# Designing a minibinder for a fungal EthD domain protein

How do you grip a surface where small, greasy side chains lie beside charged and polar ones? A binder has to cover the first kind without burying the second unpartnered. That was the problem posed by a largely helical site on an EthD domain-containing protein from leotiomyceta. Every structure and binding effect here is a computed, presumably reasonable guess, and none was measured.

The target: MADTPYTPLKTKDYLPLADKFPANAPITVVHMLQFHEVAKYPPSSPHGSLAPVTGREAFHQRYMPAAAAAAQEVGITPAETRFFFTSVVNLLSHNGDVAWDVVAARRYQSFGEYARYQASEAYTTNAVPHRDAALKNWSLVACLEQDVPTF

The starting 84-residue binder: MLEDFKIEENKPDYPDYKGLELYFKKGPIALQMVIIKRDGEDILALFLSNIDTGEFKQQSIPKSEFKDDEEAIEFFKEKIKEAL

Folding the sequences together gives this model.
């Protein structure tokens, strides 16, 4: 059996990372996303009987509503979308293997708030299965806000 | 129209929520309304997505503001009209 070449960081592992950020400083999470052509649910998943959809459909129509619902259950401030680009032309990649479909940025009030939300039972149970089924590849980074440099 | 609407509990295509669930999809646009529990209160959460633009909107209303499920369904229908 071939292992996947990449195992994503589990959202429960975000909690210890809170120490890397000021407690009350807003952060922006930058997303680089590549969708499966067809969403892939594990055979043992309760979602395995769902109607087949594309990865993009699973992400927007299953994951995003579940993620938003989880945020409301936990009671965090809704994330502010700074940008969400769905028309992406991939110019160069060091490895050449990944073609991003979405580049987006979502702002949270603090990393601690974001981490608690992402580690919550609501998010991990209801949203993560759809995210994992939708995404072939991803890269997420959390950034402190700073003034834009002038050139 | 009405044939695109459902009141369903624990649907395979949705998070495992209890109670009212309404779903509508036309082209790139999807709307969904579900019940979530927050601080012991039932909340109707409405979601709108557009997979072509990446737009995602949400709105929450205490379920107690609706007299019954039919009133919530009519609210959902009005949101569909606004989105189209």
């Amino acid at each position: 059996m071939a292992d996947t070449p990449y195992t994503p960081l589990k959202t429960k592992d975000y909690l210890p990372l809170a120490d890397k950020f000021p407690a009350n400083a807003p952060i922006t999470v930058v997303h680089m996303l590549q969708f499966h052509e067809v969403a892939k649910y594990p055979p043992s998943s309760p979602h395995g009987s769902l109607a087949p959809v594309t990865g993009r459909e699973a992400f927007h129509q299953r994951y995003m509503p579940a993620a938003a619902a989880a945020a409301q259950e936990v009671g965090i401030t809704p994330a502010e979308t700074r940008f969400f680009f769905t028309s992406v032309v991939n110019l160069l990649s060091h490895n050449g293997d990944v073609a991003w479909d979405v580049v987006a940025a979502r702002r949270y009030q603090s990393f601690g708030e974001y981490a608690r939300y992402q580690a919550s039972e609501a998010y991990t149970t209801n949203a993560v299965p759809h995210r994992d089924a939708a995404l072939k590849n991803w890269s997420l980074v959390a950034c402190l806000e700073q003034d834009v440099p002038t050139f | 129209m009405l044939e695109d609407f459902k009141i369903e509990e624990n649907k395979p295509d949705y998070p495992d929520y209890k109670g009212l669930e309404l779903y509508f999809k036309k082209g790139p646009i999807a709307l969904q309304m579900v019940i979530i529990k927050r601080d012991g209160e039932d909340i109707l959460a409405l979601f709108l997505s557009n997979i072509d633009t990446g737009e995602f909107k949400q709105q929450s209303i205490p379920k107690s503001e609706f007299k019954d499920d039919e009133e919530a369904i009519e609210f959902f229908k009005e949101k569909i009209k606004e989105a189209l």

Each design changed the best binder so far, which we'll call the reference.

## 1. Positions 17 and 53

We began by changing tyrosine 17 to arginine and threonine 53 to arginine. Tyr17 had rested on target Ala69, while Thr53 grazed target Phe84 and Thr86.

Predicted recognition was poorer than in the reference. Arg17 formed a salt bridge with target Glu73, but hydrogen bonds to target Thr86 and Gln72 disappeared, perhaps outweighing it.

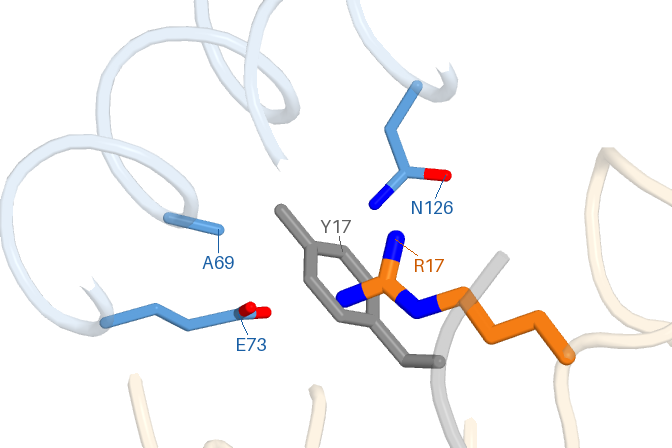
Tyrosine 17 to arginine near target Ala69, Glu73 and Asn126, with the old side chain overlaid in gray, the new in orange and target residues in blue. Each close-up shows one of several predicted models, with close polar atoms joined by dashes; some don't hold up in repeat predictions, and the text doesn't count them.

## 2. Positions 30 and 50

Next came alanine 30 to threonine and asparagine 50 to threonine. Ala30 had sat against target Gln61, and Asn50 brushed target His60.

The computed result for binding was a large loss. No reliable pose emerged, leaving the cause open.

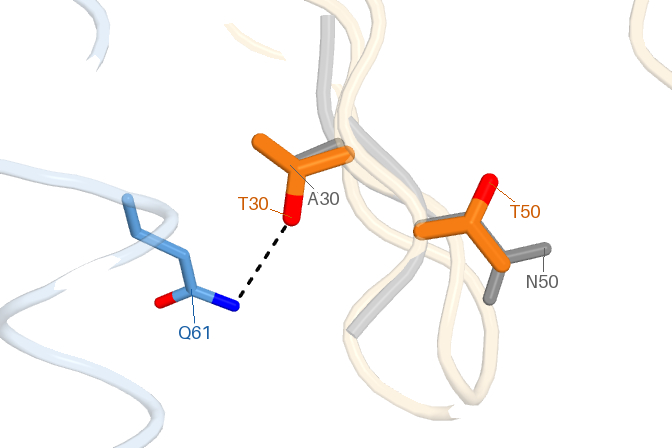
Alanine 30 to threonine and asparagine 50 to threonine, with target Gln61.

## 3. Positions 15, 25, 43 and 51

This design combined proline 15 to leucine, lysine 25 to arginine, isoleucine 43 to valine and isoleucine 51 to leucine. Pro15 and Ile43 were peripheral. Lys25 had paired with target Glu57 and hydrogen-bonded to Gln61, while Ile51 lay against target Arg56, His60 and Gln61.

The combination was predicted to be strongly detrimental, with no convincing placement. Even conservative swaps alter shape, though none could be singled out.

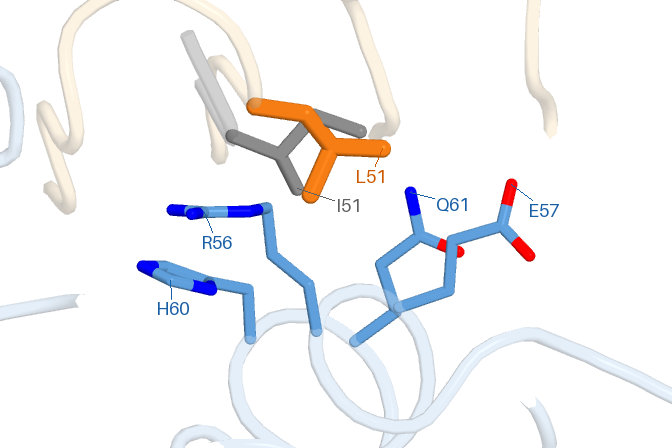
Isoleucine 51 to leucine beside target Arg56, Glu57, His60 and Gln61.

## 4. Positions 12, 30, 36 and 56

Here we had proline 12 to arginine, alanine 30 to valine, isoleucine 36 to serine and phenylalanine 56 to tryptophan. Pro12 had touched target Leu50, Ala30 target Gln61, and Ile36 target Ala69 and Gln72. Phe56 covered target Met64, Pro65 and Ala68.

Modelled recognition was far poorer, and the pose uncertain. Reshaping so much nonpolar contact may have spoiled the fit.

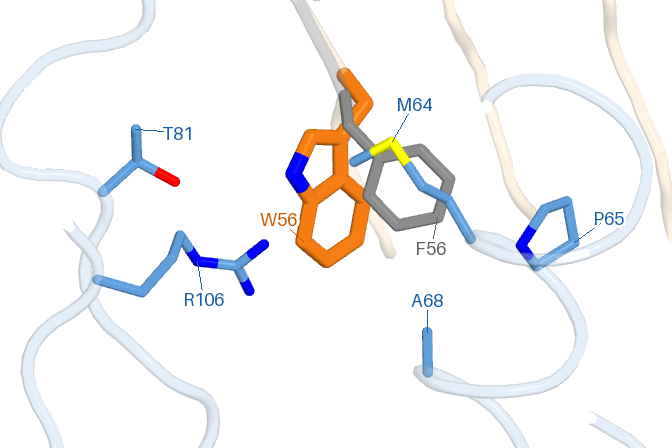
Phenylalanine 56 to tryptophan, laid onto the earlier pose near target Met64, Pro65 and Ala68.

## 5. Positions 12, 13, 42 and 45

Now take proline 12 to alanine, aspartate 13 to asparagine, aspartate 42 to proline and alanine 45 to leucine. Pro12 had leaned on target Leu50 and Asp13 grazed target Ala51 and Arg62. Asp42 had no steady partner, and Ala45 scarcely reached target Gln72.

The prediction was a gain in binding, and this became the reference. Leu45 reached target Ala69 and Gln72, plausibly filling a gap, and Ala12's backbone hydrogen-bonded to target His47. Binder Arg38 replaced Ser60 in bonding to target Gln72. The credit belonged to the set.

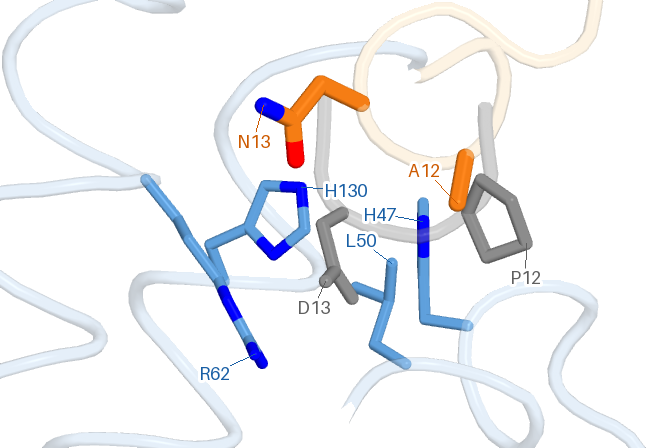
Aspartate 13 to asparagine and proline 12 to alanine, overlaid near target His47, Leu50, Arg62 and His130.

## 6. Positions 13, 30, 36 and 45

The changes were asparagine 13 to leucine, alanine 30 to serine, isoleucine 36 to glycine and leucine 45 to valine. Asn13 had skimmed target Arg62, Asn126 and His130, and Ala30 met target Gln61. Ile36 contacted target Gln72 and Glu73, and Leu45 target Ala69 and Gln72.

For expected binding, this was very harmful. The pose shifted: Leu13 gained contacts, but Gly36 had none, and binder Phe56 left target Pro65 and Ala68. New loop contacts apparently could not replace the strands' grip.

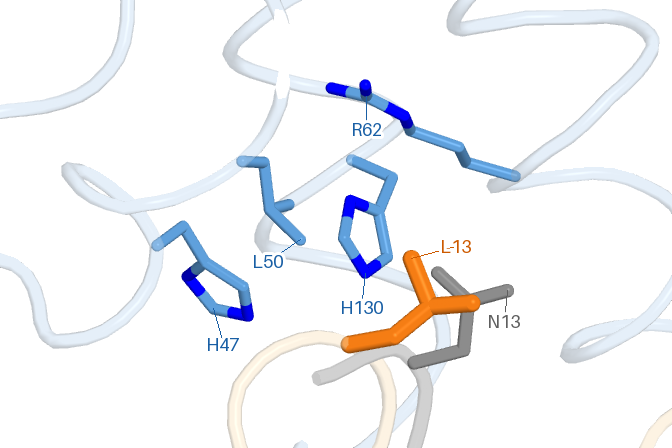
Asparagine 13 to leucine among target His47, Leu50, Arg62 and His130.

## 7. Positions 52 and 58

Then came aspartate 52 to arginine and glutamine 58 to arginine. Asp52's backbone had hydrogen-bonded to target Thr86, and Gln58 to target Gln72.

Predicted recognition fell far below the reference's, with no dependable pose. Long, charged side chains may have suited these spots poorly.

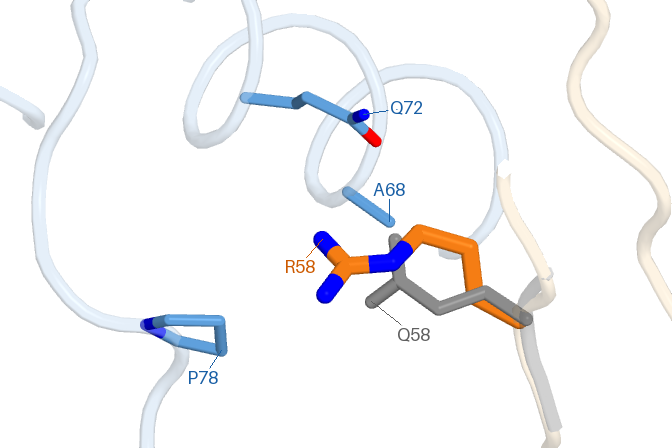
Glutamine 58 to arginine near target Ala68, Gln72 and Pro78.

## 8. Positions 25 and 37

Consider lysine 25 to glutamate with lysine 37 to arginine. Lys25 had engaged target Glu57 and Gln61, while Lys37 just reached target Glu73.

Computed binding showed a loss. Glu25 gave up the Gln61 hydrogen bond and put negative charge near target Glu57, both likely costs. Arg37 remained marginal.

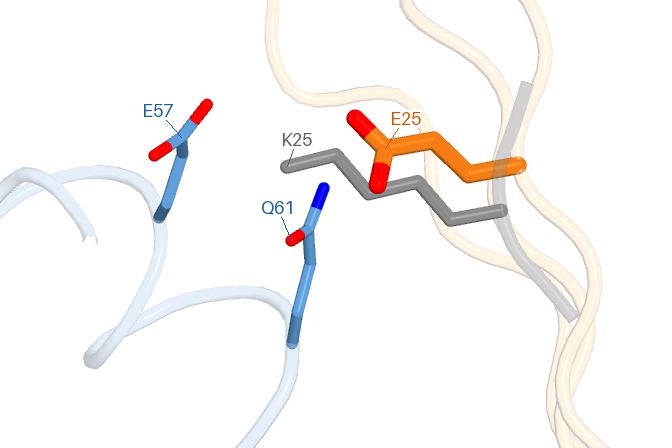
Lysine 25 to glutamate beside target Glu57 and Gln61.

## 9. Positions 13, 30, 45 and 51

This design joined asparagine 13 to tyrosine, alanine 30 to threonine, leucine 45 to glycine and isoleucine 51 to phenylalanine. Asn13 had been peripheral. On the target, Ala30 met Gln61, Leu45 met Ala69 and Gln72, and Ile51 met Arg56, Glu57 and His60.

These changes were predicted to be highly detrimental, and no clear pose remained. Both a gap and crowding were possible.

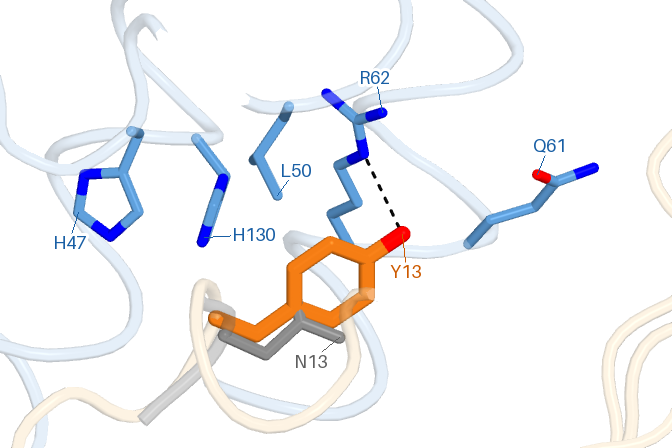
Asparagine 13 to tyrosine near target His47, Leu50, Arg62 and His130.

## 10. Positions 36 and 49

Next were isoleucine 36 to leucine and serine 49 to isoleucine. Ile36 had rested against target Gln72 and Glu73, and Ser49 brushed target His60 and Gln61.

Modelled recognition was much poorer, without a trustworthy pose. Different branching at 36 or extra bulk at 49 could have been responsible.

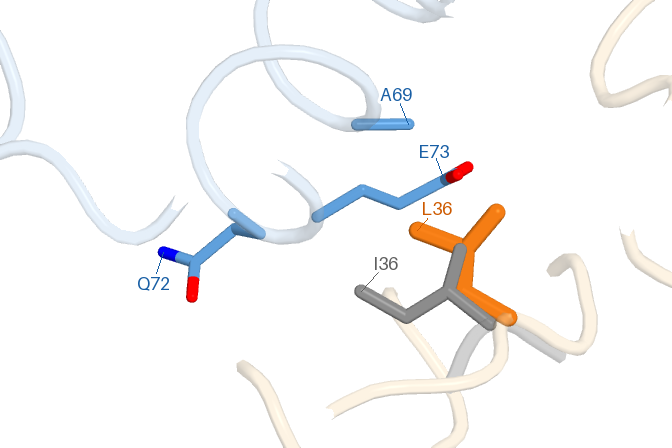
Isoleucine 36 to leucine, laid onto the earlier pose near target Ala69, Gln72 and Glu73.

## 11. Positions 14 and 25

Here the changes were tyrosine 14 to aspartate and lysine 25 to arginine. Tyr14 had contacted target Ala69 and Asn126, and Lys25 target Glu57 and Gln61.

Predicted binding was roughly at parity, so the reference stayed. Arg25 kept the salt bridge and hydrogen bond, while Asp14 made no lasting contact. Arginine could apparently stand in for lysine, and the ring seemed dispensable.

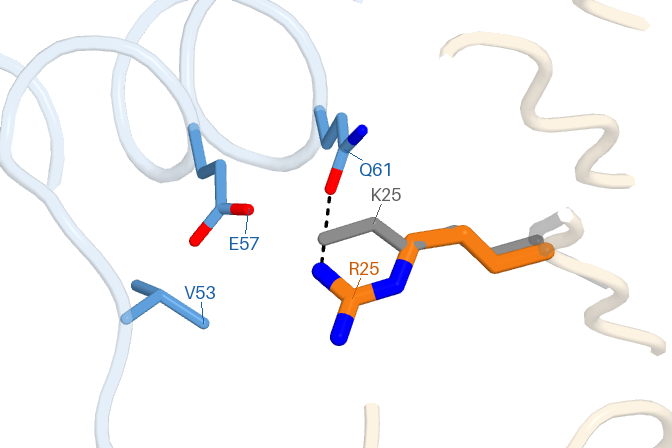
Lysine 25 to arginine near target Val53, Glu57 and Gln61.

## 12. Positions 12 and 30

Now take alanine 12 to valine and alanine 30 to leucine. Ala12 had touched target Leu50 and hydrogen-bonded to His47, and Ala30 sat against target Gln61.

For computed binding, the pair was detrimental. Val12 lost the backbone bond, a possible cost. Leu30 still met target Gln61, so size alone hardly explained the earlier losses involving position 30.

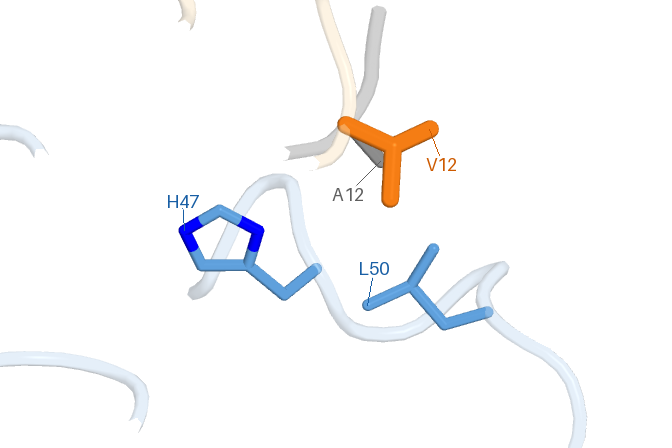
Alanine 12 to valine beside target His47 and Leu50.

## 13. Positions 25 and 45

This design paired lysine 25 to glutamate with leucine 45 to tyrosine. Lys25 had partnered target Glu57 and Gln61, and Leu45 target Ala69 and Gln72.

Expected recognition was far poorer, with no credible placement. Glu25 had accompanied a smaller loss before, suggesting that the bulky tyrosine added trouble.

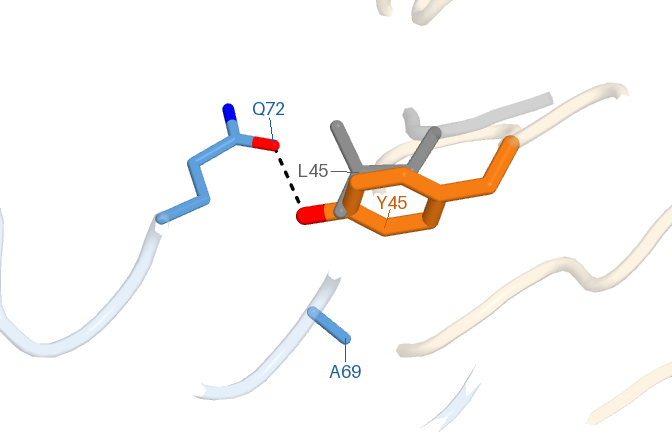
Leucine 45 to tyrosine near target Ala69 and Gln72.

## 14. Positions 16 and 23

Then came aspartate 16 to alanine and tyrosine 23 to glutamate. Asp16 had no steady target contact, and Tyr23 only grazed target Gln61.

The result was a large predicted gain in binding, and a new reference. Neither position gained a contact. Binder Gln32 hydrogen-bonded to the backbone of target Gln61, while Lys25 lost its salt bridge but kept its hydrogen bond. The contacts did not explain so large a gain.

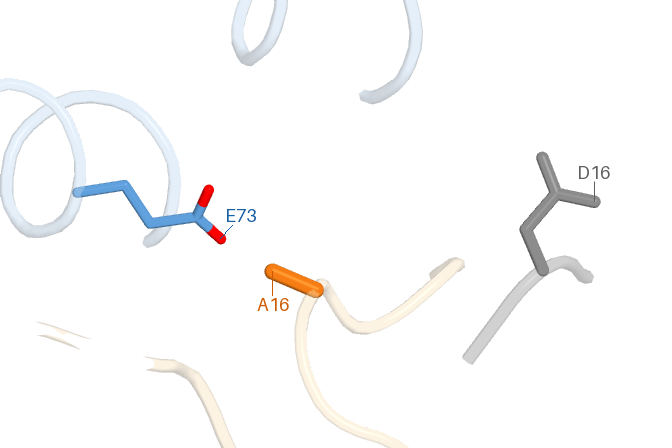
Aspartate 16 to alanine, overlaid and shown with target Glu73.

## 15. Positions 13 and 25

Consider asparagine 13 to aspartate with lysine 25 to asparagine. Asn13 now lacked a steady partner, while Lys25 hydrogen-bonded to target Gln61.

For modelled binding, this was severely detrimental. Asp13 brushed target Pro46, and Asn25 lost the hydrogen bond, probably being too short.

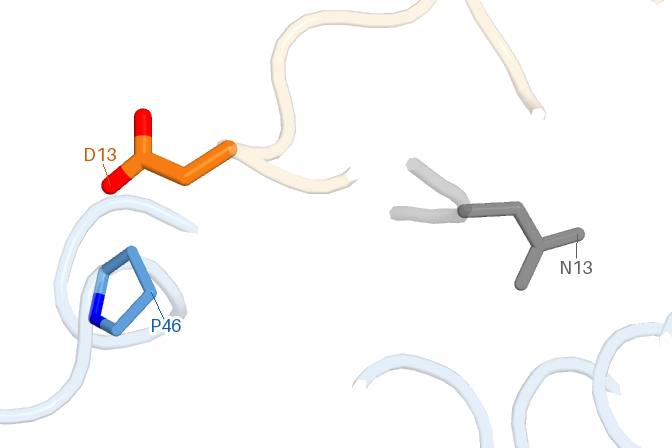
Asparagine 13 to aspartate, overlaid near target Pro46.

## 16. Positions 23 and 53

Next were glutamate 23 to methionine and threonine 53 to isoleucine. Glu23 had skimmed target Gln61, and Thr53 target Phe84 and Thr86.

Predicted recognition was poorer than in the reference. Yet Met23 settled against target Gln61, Ile53 stayed marginal, and binder Lys25 regained its salt bridge. The contacts left this loss unexplained.

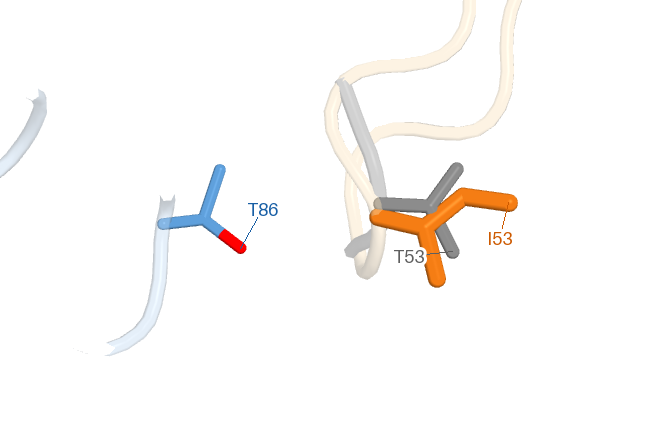
Threonine 53 to isoleucine beside target Thr86.

## 17. Positions 45 and 58

This design combined leucine 45 to lysine and glutamine 58 to lysine. Leu45 had covered target Ala69 and Gln72, and Gln58 hydrogen-bonded to target Gln72.

Computed binding showed a large loss. Both lysines made only glancing contact, and binder Arg38 lost target Gln72 as well. Charge probably suited this partly nonpolar patch badly.

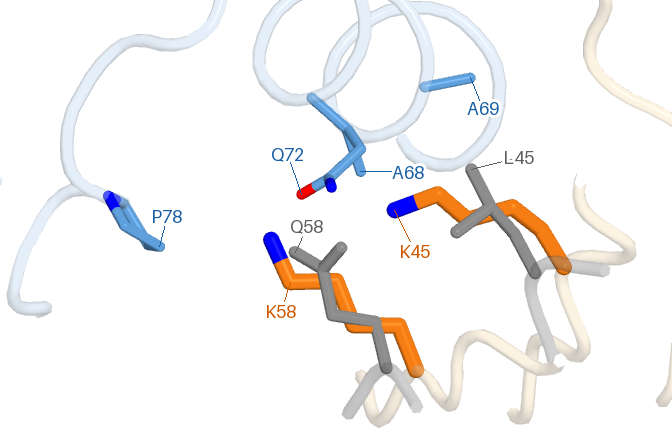
Leucine 45 to lysine and glutamine 58 to lysine near target Ala68, Ala69, Gln72 and Pro78.

## What the target wanted

Design 14, which carried forward the changes of design 5, was the best, with predicted binding far better than the start's.

Its sequence: MLEDFKIEENKANYPAYKGLELEFKKGPIALQMVIIKRDGEPILLLFLSNIDTGEFKQQSIPKSEFKDDEEAIEFFKEKIKEAL

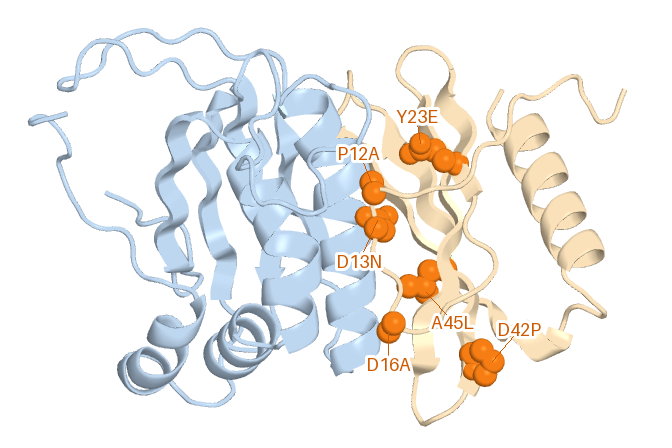
The final complex, with the target pale blue, the binder pale orange and side chains differing from the start as orange spheres.

The predictions favored a nonpolar center, with binder Phe47 and Phe56 over the target's Met64, Pro65 and Ala68 patch. Beside it, they favored binder Leu45 and Ile36 around target Gln72, Ile51 against target His60, and Ala30 against target Gln61.

Around that center, they favored hydrogen bonds: binder Lys25 and Gln32 to target Gln61, binder Arg38 and Gln58 to target Gln72, and the backbones of binder Ala12 and Asp52 to target His130 and Thr86. Position 25 seemed to need a long donor more than a salt bridge. Binder Ala16 and Glu23 were favored together, for unclear reasons.

The predictions disfavored acidic or short residues at binder position 25, positive charge at 45 and 58, and replacing Ala30, Ile36, Leu45 or Ile51. Because changes always came in groups, each of these preferences remained an inference.